User: What is the target?

Expert: It is a protein-tyrosine-phosphatase from Sphingorhabdus. The site combines a helical surface with several loops carrying aromatic side chains.

User: The target sequence is: MNHYKTSKRPTVLMVCLGNICRSPLAEAALRQAAEKSGVEVHVDSAGTGDWHVGNAPDKRACAVALNMGGIDIRKMRARQIEESDFFKLDYILAMDIPNLRYLQSMTPEGSLADLSLFLDYTPGAKGRSVADPYYGTSADFETCWRQVQSAAEHFIKRLKP
The starting design, a 93-residue minibinder, is: MFTLSEALEEIAKDEKARYGLKFIAVAFALYRRKRATLDEIIEELDEFIEEFGEGDIVEAFKVLREFFEEMKDFDSKEEYEEELREEFKKFLH

Structure prediction before any mutation:
Amino acid sequence: MNHYKTSKRPTVLMVCLGNICRSPLAEAALRQAAEKSGVEVHVDSAGTGDWHVGNAPDKRACAVALNMGGIDIRKMRARQIEESDFFKLDYILAMDIPNLRYLQSMTPEGSLADLSLFLDYTPGAKGRSVADPYYGTSADFETCWRQVQSAAEHFIKRLKP
Amino acid sequence: MFTLSEALEEIAKDEKARYGLKFIAVAFALYRRKRATLDEIIEELDEFIEEFGEGDIVEAFKVLREFFEEMKDFDSKEEYEEELREEFKKFLH
């Protein structure tokens, strides 16, 4: 039996490379899904790399979060995942395989955080990745939003008793 | 002969090469956190170079490989590492 949250508020970190496209959208989608379902969670996001630290999300990510999700993410700021995150968080959810590899390599001894791909929670999508929309069009950002929204809904559903 | 920026632009044109670059970026991020060595990054680059075979993408990966080789030299390490970080900022998200 999985001991997902009986009375404890789960803590979840969404992780991509730069923390400016995919993981801000995943954070927004998960927070929204939790609010709609009446499930209390703490949600944050971070990057594996350090080269965007302090930057706001990509403007196209901001646009799709607002237009499709009704969520303003412009005040989010990129950060790099820290060792302390592995001890503070229940779930650390990677957007893609390179992200997951980083998390697995960085996991400190004694961490109990559950590391997996975010899309593992979408039925039929186990092992699949949220593609990086950066080199695509606005349609790719819309696809990213739909993917993270679906995974978020299923993740929150799994947290319900 | 590519500059670093031109090499990364060439890699960015191809979806498979971009995916390979993400693994190299992970290895570089781990190196900066002292969880990987330069030799480990170079070994992974050599695997991608072998996989792609020949052409402009391979030549672009070889430029990247040379940057990691130059970082082994204490006198040049800081300069090459900073240039790589600045260019990764432009191409990796």
């Amino acid at each position: 039996m999985n001991h997902y949250k009986t009375s404890k508020r789960p803590t979840v970190l969404m992780v991509c490379l730069g923390n400016i496209c995919r993981s801000p959208l995943a954070e927004a989608a998960l927070r929204q899904a939790a609010e709609k379902s009446g499930v209390e969670v703490h949600v944050d996001s971070a990057g594996t790399g350090d080269w965007h630290v302090g930057n706001a999300p990509d403007k196209r990510a901001c646009a799709v979060a607002l237009n499709m999700g009704g969520i303003d993410i412009r005040k989010m700021r990129a950060r790099q995942i820290e060792e302390s995150d592995f001890f503070k968080l229940d779930y650390i959810l990677a957007m893609d395989i390179p992200n997951l590899r980083y998390l697995q390599s960085m996991t400190p001894e004694g961490s109990l955080a559950d590391l997996s791909l975010f899309l593992d929670y979408t039925p039929g999508a186990k092992g699949r990745s949220v593609a990086d929309p950066y080199y695509g069009t606005s349609a790719d950002f819309e696809t990213c939003w739909r993917q993270v929204q679906s995974a978020a809904e299923h993740f929150i559903k799994r947290l319900k008793p | 002969m590519f500059t670093l920026s031109e090499a990364l632009e060439e890699i960015a044109k191809d979806e498979k090469a971009r995916y390979g670059l993400k693994f190299i970026a992970v290895a570089f991020a781990l190196y900066r956190r002292k969880r990987a060595t330069l030799d480990e990054i170079i070994e992974e680059l050599d695997e991608f170079i072998e996989e792609f075979g020949e052409g402009d993408i391979v030549e672009a990966f070889k430029v990247l490989r040379e940057f990691f080789e130059e970082m082994k030299d204490f006198d040049s390490k800081e300069e090459y590492e900073e240039e790589l970080r600045e260019e990764f900022k432009k191409f990796l998200h």
How do they meet?

Expert: The binder's second helix lies across target Pro98, Tyr102 and Met106, while its fifth helix and tail reach loop residues including Trp51, Tyr134 and Tyr135. All structures and outcomes here are computed predictions, plausible but unconfirmed by measurement.

User: The first variant swaps binder lysine 22 to serine and aspartate 73 to asparagine. Lys22 touches target Pro98 and pairs with Asp132, close to the target's Arg22; Asp73 has no lasting contact. How should it rank against the start?

Expert: Above it in predicted binding, so it becomes the template, the design that further swaps build on. Ser22 only grazes target Pro98. Relief of repulsion from Arg22 may outweigh the lost salt bridge, though neither swap is tested alone.

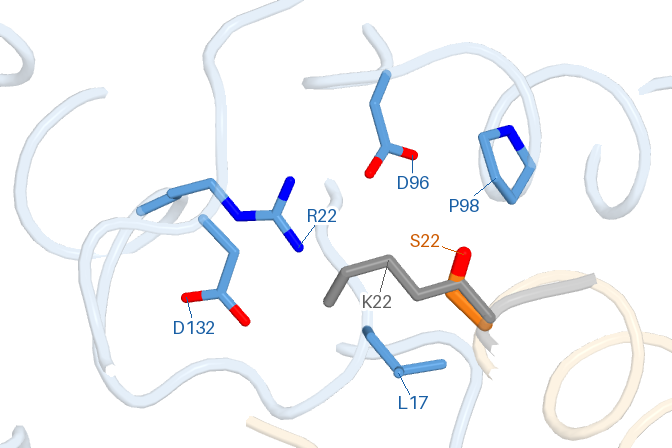
Lysine 22 to serine, with the old side chain gray, the new one orange, and target residues including Arg22, Pro98 and Asp132 blue. Dashes in these pictures mark polar contacts in a single prediction; the text follows the consensus of the predictions, so the two can differ.

User: Binder Arg33 touches target Met106 and hydrogen-bonds to Ile81's backbone and Tyr102. Binder His93 bonds to target Gly18 and His52 and touches Ile20 and Tyr134. Do arginine 33 to histidine and histidine 93 to proline favour binding or disfavour it?

Expert: They are predicted to favour it, and both join the template. His33 keeps only Met106. Pro93 nestles among target Leu17, Ile20, Tyr134 and Tyr135, its backbone bonding to Trp51. A rigid, nonpolar ring plausibly suits these hydrophobic neighbours, but the gain belongs to the pair.

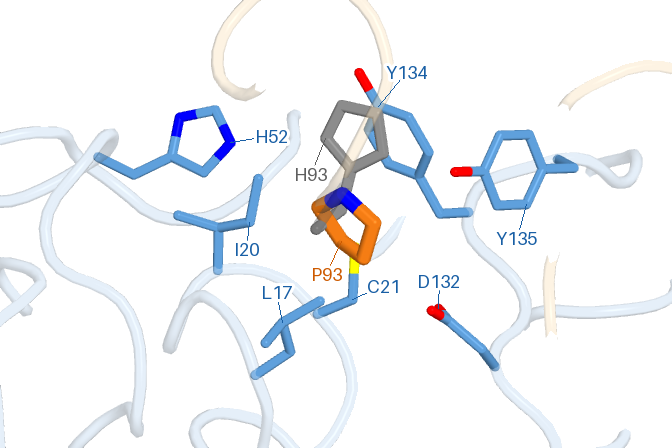
Histidine 93 to proline, with target Leu17, Ile20, Tyr134 and Tyr135.

User: Do alanine 27 to glycine and lysine 89 to arginine tend to improve or spoil binding? Ala27 has no stable target partner, and Lys89 rests on target Trp51.

Expert: Seemingly neither, by prediction, so the template stays. Arg89 keeps Trp51 and adds a hydrogen bond to its backbone, while binder Pro93 loses target Ile20. These small changes may cancel.

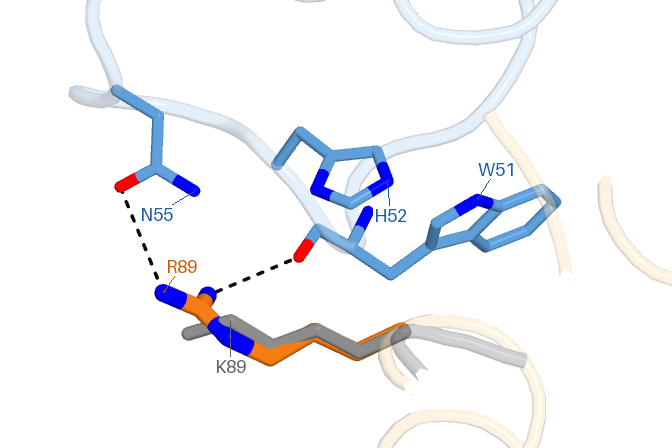
Lysine 89 to arginine, with target Trp51, His52 and Asn55.

User: Binder Arg35 touches target Met106 and bonds to the backbones of Ser105 and Met106. How does arginine 35 to lysine rank, paired with lysine 89 to arginine beside target Trp51?

Expert: Level with the template in the predictions, so neither is kept. Lys35 loses the hydrogen bonds but still touches Met106, and Arg89 stays on Trp51. Either long, positive side chain apparently serves.

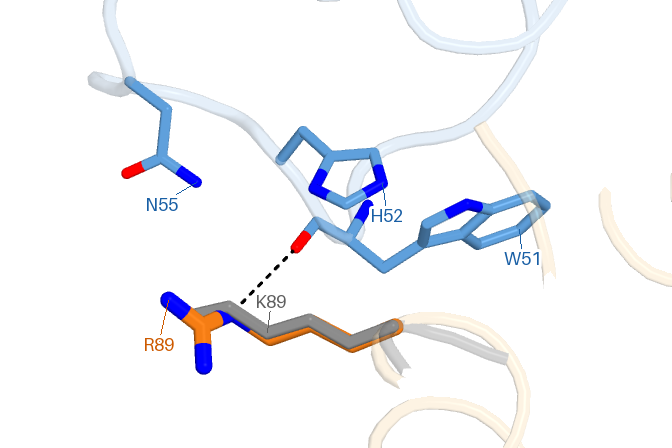
Lysine 89 to arginine, beside target Trp51, His52 and Asn55.

User: Does arginine 35 to lysine favour or disfavour binding alongside lysine 16 to aspartate? Lys16 makes no persistent target contact.

Expert: Neither, the predictions suggest, and the template stands. Lys35 again keeps only target Met106. Asp16 finds no partner, which probably explains why reversing that charge is tolerated.

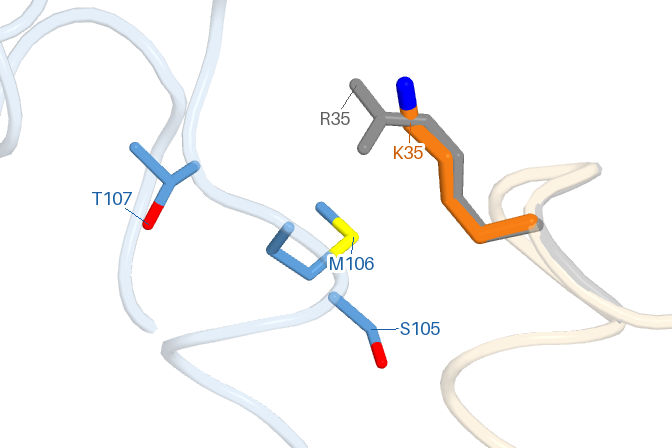
Arginine 35 to lysine, with target Ser105, Met106 and Thr107.

User: Would alanine 36 to methionine with phenylalanine 91 to histidine improve or spoil binding? Ala36 has no regular contact; Phe91's backbone bonds to target Tyr135.

Expert: They are expected to do neither, and are not carried forward. Met36 brushes target Arg101, and His91 keeps the bond, which presumably needs no particular side chain. Elsewhere, contacts are both gained and lost.

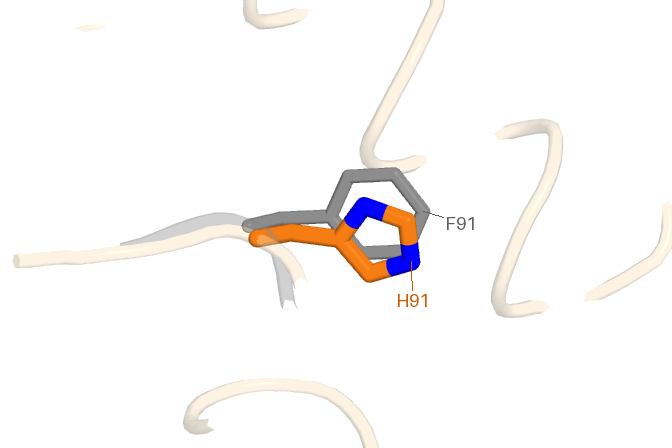
Phenylalanine 91 to histidine, with no target residue near enough to draw.

User: Where does isoleucine 11 to leucine with tyrosine 19 to glutamate rank? Ile11 lacks a lasting target contact, while Tyr19 leans on target Pro98.

Expert: Level in computed binding, leaving the template unchanged. Leu11 stays uninvolved, Glu19 skims target Ile97 and Pro98, and binder Ser22 settles against Pro98. The tyrosine ring seems dispensable.

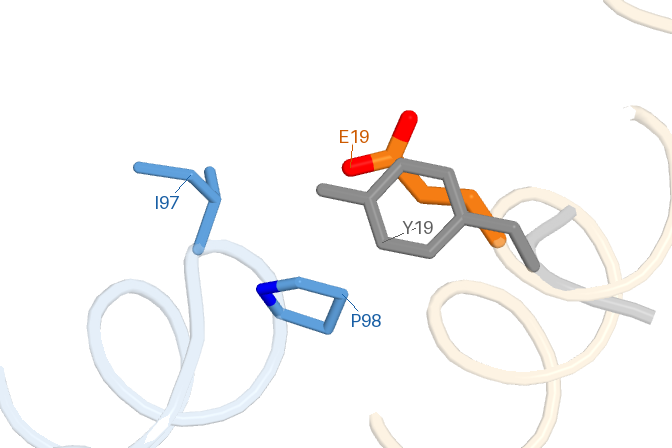
Tyrosine 19 to glutamate, with target Ile97 and Pro98.

User: Binder Val26 sits against target Pro98 and Tyr102, and binder Glu44 forms a salt bridge with target Arg101. Do valine 26 to lysine and glutamate 44 to glycine favour or disfavour binding?

Expert: They strongly disfavour it in the predictions and are dropped. Lys26 hardly meets valine's partners, the salt bridge disappears, and binder Ala12, Tyr19 and Phe23 lose contacts too. A charge in a hydrophobic patch and a lost ion pair could both contribute.

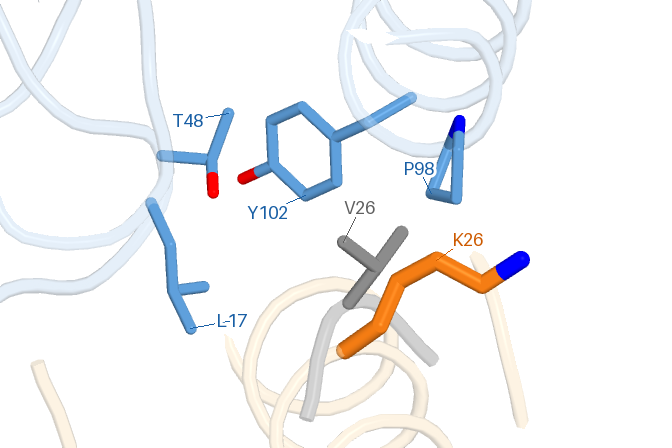
Valine 26 to lysine, with target Leu17, Thr48, Pro98 and Tyr102.

User: Do serine 22 to glycine and arginine 35 to lysine tend to improve or spoil binding? Ser22 grazes target Pro98; Arg35 holds target Ser105 and Met106.

Expert: They tend to spoil predicted binding, so the template stays. Gly22 still grazes Pro98, and Lys35 loses its hydrogen bonds, as it did harmlessly before. The contacts don't explain the decline; glycine may loosen the second helix.

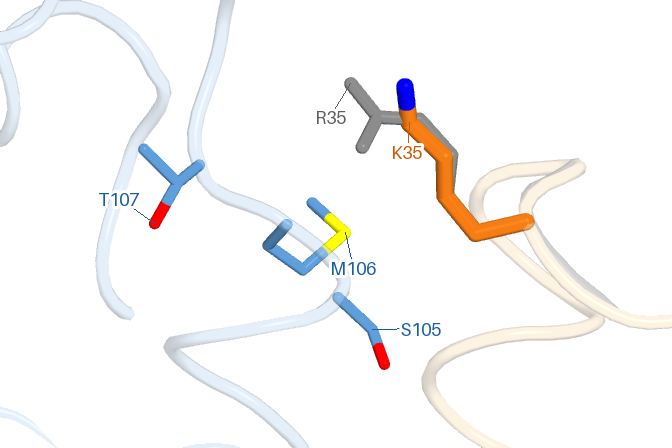
Arginine 35 to lysine, beside target Ser105, Met106 and Thr107.

User: Binder Arg18 lies against target Tyr135, and binder Phe23 covers target Ile97, Pro98 and Arg101. How does arginine 18 to proline with phenylalanine 23 to valine rank?

Expert: Far below the template, as modelled, and it is discarded. Pro18 retains Tyr135, but Val23 manages only a faint touch on Pro98. Valine is probably too small for this surface, and proline may also disturb the helix.

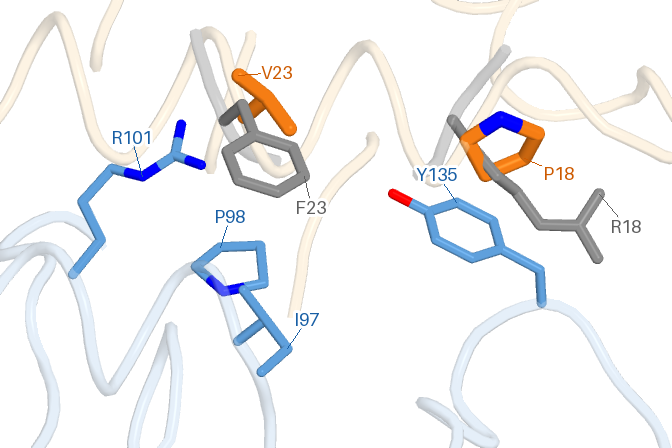
Phenylalanine 23 to valine and arginine 18 to proline, with target Ile97, Pro98, Arg101 and Tyr135.

User: Do the reversals serine 22 to lysine and proline 93 to histidine favour or disfavour binding? Ser22 skims target Pro98, and Pro93 contacts target Leu17, Ile20, Trp51, Tyr134 and Tyr135.

Expert: They are predicted to disfavour it, so serine and proline remain. Lys22 pairs with target Asp96 and Asp132 but again approaches Arg22. His93 bonds to target Gly18 and His52, giving up Leu17, Ile20 and Trp51. The added polar contacts apparently cannot offset repulsion and poorer packing.

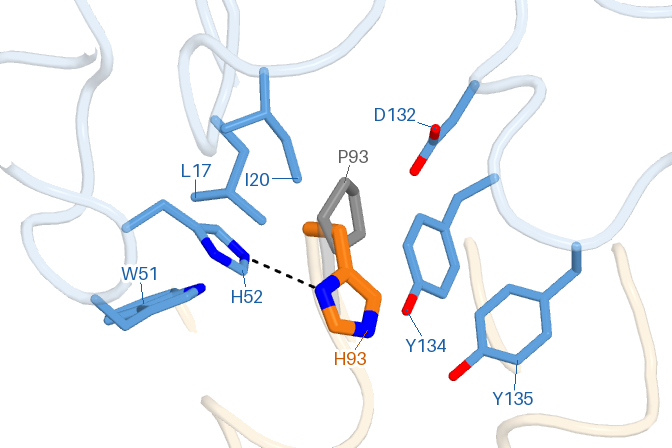
Proline 93 to histidine, with target Leu17, Ile20, His52, Tyr134 and Tyr135.

User: Would phenylalanine 23 to valine with proline 93 to isoleucine improve or spoil binding? Phe23 spans the target's Pro98 patch, and Pro93 has those same loop contacts.

Expert: They are expected to spoil it badly, and neither is kept. Val23 again scarcely reaches Pro98. Ile93 bonds to target Gly18 and meets Cys21, Asp132 and Tyr134, losing proline's other partners. Both swaps plausibly weaken the fit.

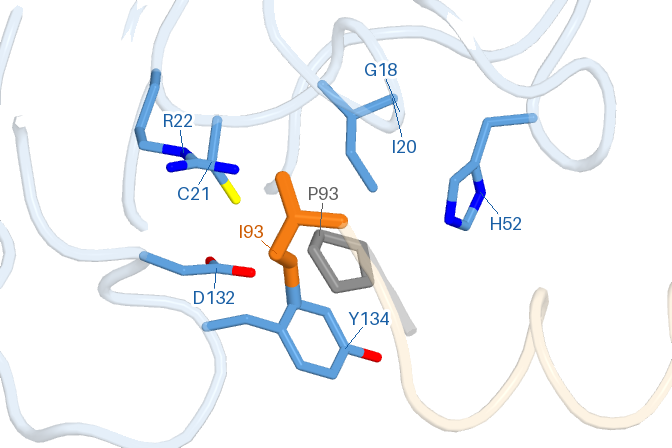
Proline 93 to isoleucine, with target Gly18, Cys21, Asp132 and Tyr134.

User: Binder Phe88 rests on target Trp51. How does phenylalanine 88 to leucine rank, combined with proline 93 to leucine among the target's loops?

Expert: Far below in predicted binding, so the template holds. Leu88 still touches Trp51. Leu93 bonds to target Gly18 and meets Ile20, Cys21 and Tyr134, but loses Leu17, Trp51 and Tyr135. Hydrophobicity may not replace proline's shape, though losing the aromatic ring at 88 could also matter.

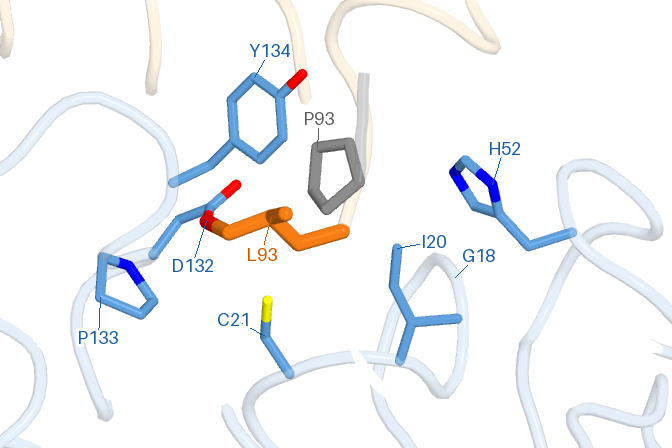
Proline 93 to leucine, with target Gly18, Ile20, Cys21 and Tyr134.

User: Do histidine 33 to leucine and lysine 89 to isoleucine favour or disfavour binding? The old residues touch target Met106 and Trp51, respectively.

Expert: They sharply disfavour modelled binding and are set aside. Both contacts survive, although binder Leu30 loses target Met106 and binder Ala12 loses target Tyr135. That hints at a shifted fit, without fully explaining so large a fall.

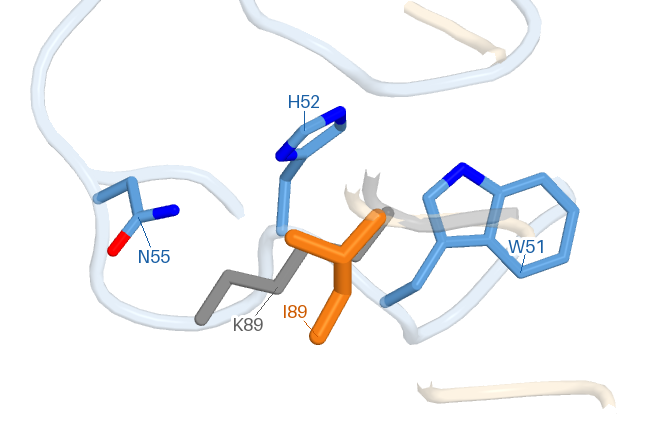
Lysine 89 to isoleucine, with target Trp51, His52 and Asn55.

User: Do arginine 18 to phenylalanine and arginine 35 to histidine tend to improve or spoil binding? Arg18 contacts target Tyr135, and Arg35 holds target Ser105 and Met106.

Expert: They spoil it greatly, by prediction, so both arginines stay. Phe18 keeps Tyr135, but His35 leaves its partners and merely brushes target Glu83. Binder Phe23 and Pro93 also lose some packing. Histidine may lack the reach and charge shared by arginine and lysine, though its effect is not isolated.

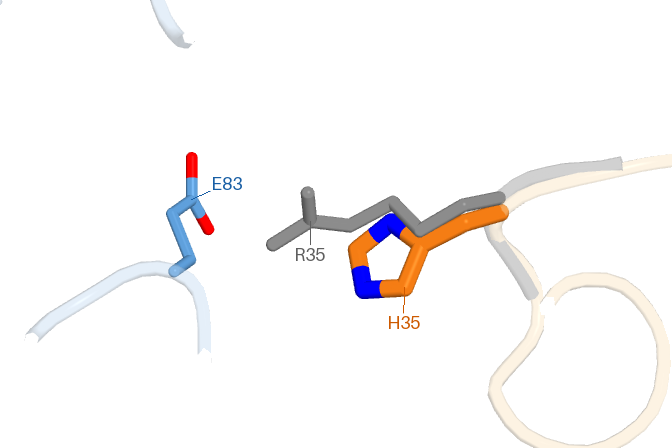
Arginine 35 to histidine, with target Glu83 and the old binder overlaid on the new pose.

User: Binder Ala29 sits against target Tyr102, and binder Glu44 pairs with target Arg101. Where does alanine 29 to asparagine with glutamate 44 to alanine rank?

Expert: Below the template in computed binding, so it is not adopted. Asn29 keeps Tyr102 and adds target Trp51 and a bond to Thr48's backbone, while Ala44 loses the salt bridge. That loss, or the cost of burying a polar amide, may outweigh the additions.

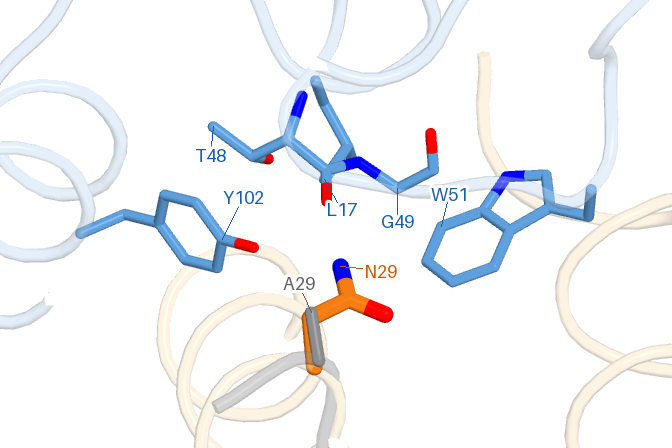
Alanine 29 to asparagine, with target Thr48, Trp51 and Tyr102.

User: Do arginine 32 to lysine and lysine 89 to arginine favour or disfavour binding? Arg32 forms a salt bridge with target Asp50, and Lys89 lies on target Trp51.

Expert: Neither, it seems from the predictions, and the template is unchanged. Both interactions persist, probably because each swap preserves a long, positive side chain.

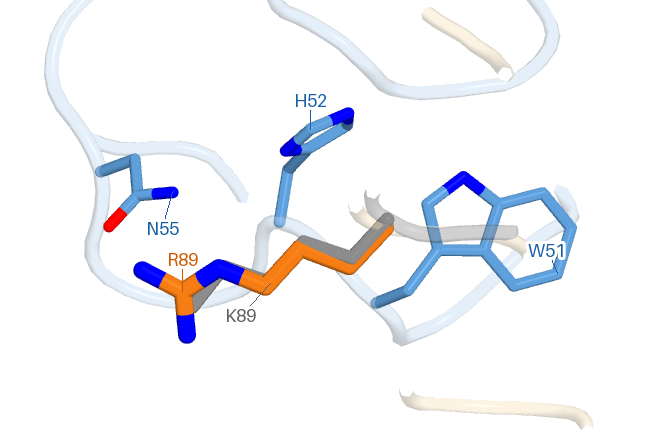
Lysine 89 to arginine, near target Trp51, His52 and Asn55.

User: Which design is best overall?

Expert: The template carrying lysine 22 to serine, arginine 33 to histidine, aspartate 73 to asparagine and histidine 93 to proline, which is predicted to bind far better than the start.
Its sequence is: MFTLSEALEEIAKDEKARYGLSFIAVAFALYRHKRATLDEIIEELDEFIEEFGEGDIVEAFKVLREFFEEMKNFDSKEEYEEELREEFKKFLP

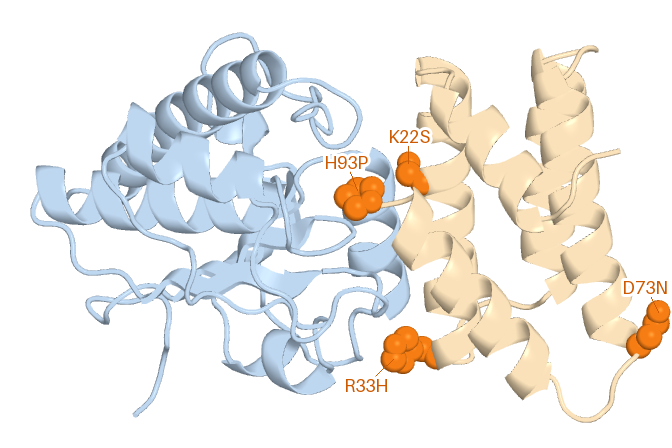
The whole final complex, with the target pale blue, the binder pale orange, and side chains that differ from the start as orange spheres.

User: What does this target want from a binder?

Expert: The swaps all come in pairs, so preferences at single positions are inferences. Against the target's helical surface, from Ile97 to Met106, the predictions favour a hydrophobic binder face: large Phe23, compact Val26 and Ala29, and Leu30. Around it, they favour binder Glu44 opposite target Arg101, a positive residue at 32 opposite target Asp50, and arginine or lysine at 35 beside target Met106, which binder His33 also touches.

At the target's loops, they favour binder Phe88 and lysine or arginine at 89 against target Trp51, supported by binder Leu92. They also favour a terminal proline among target Leu17, Ile20, Tyr134 and Tyr135. Binder positions 16, 19 and 91 appear more forgiving.

The predictions argue against lysine or glycine at binder position 22, where serine fares best, and against shrinking Phe23, charging position 26, removing Glu44's charge or replacing Pro93 with something bulkier. Variants that trade polar residues for hydrophobic ones at 18, 33 or 89 also fare poorly. Overall, predicted binding follows close nonpolar fit and compatible charges more than added hydrogen bonds.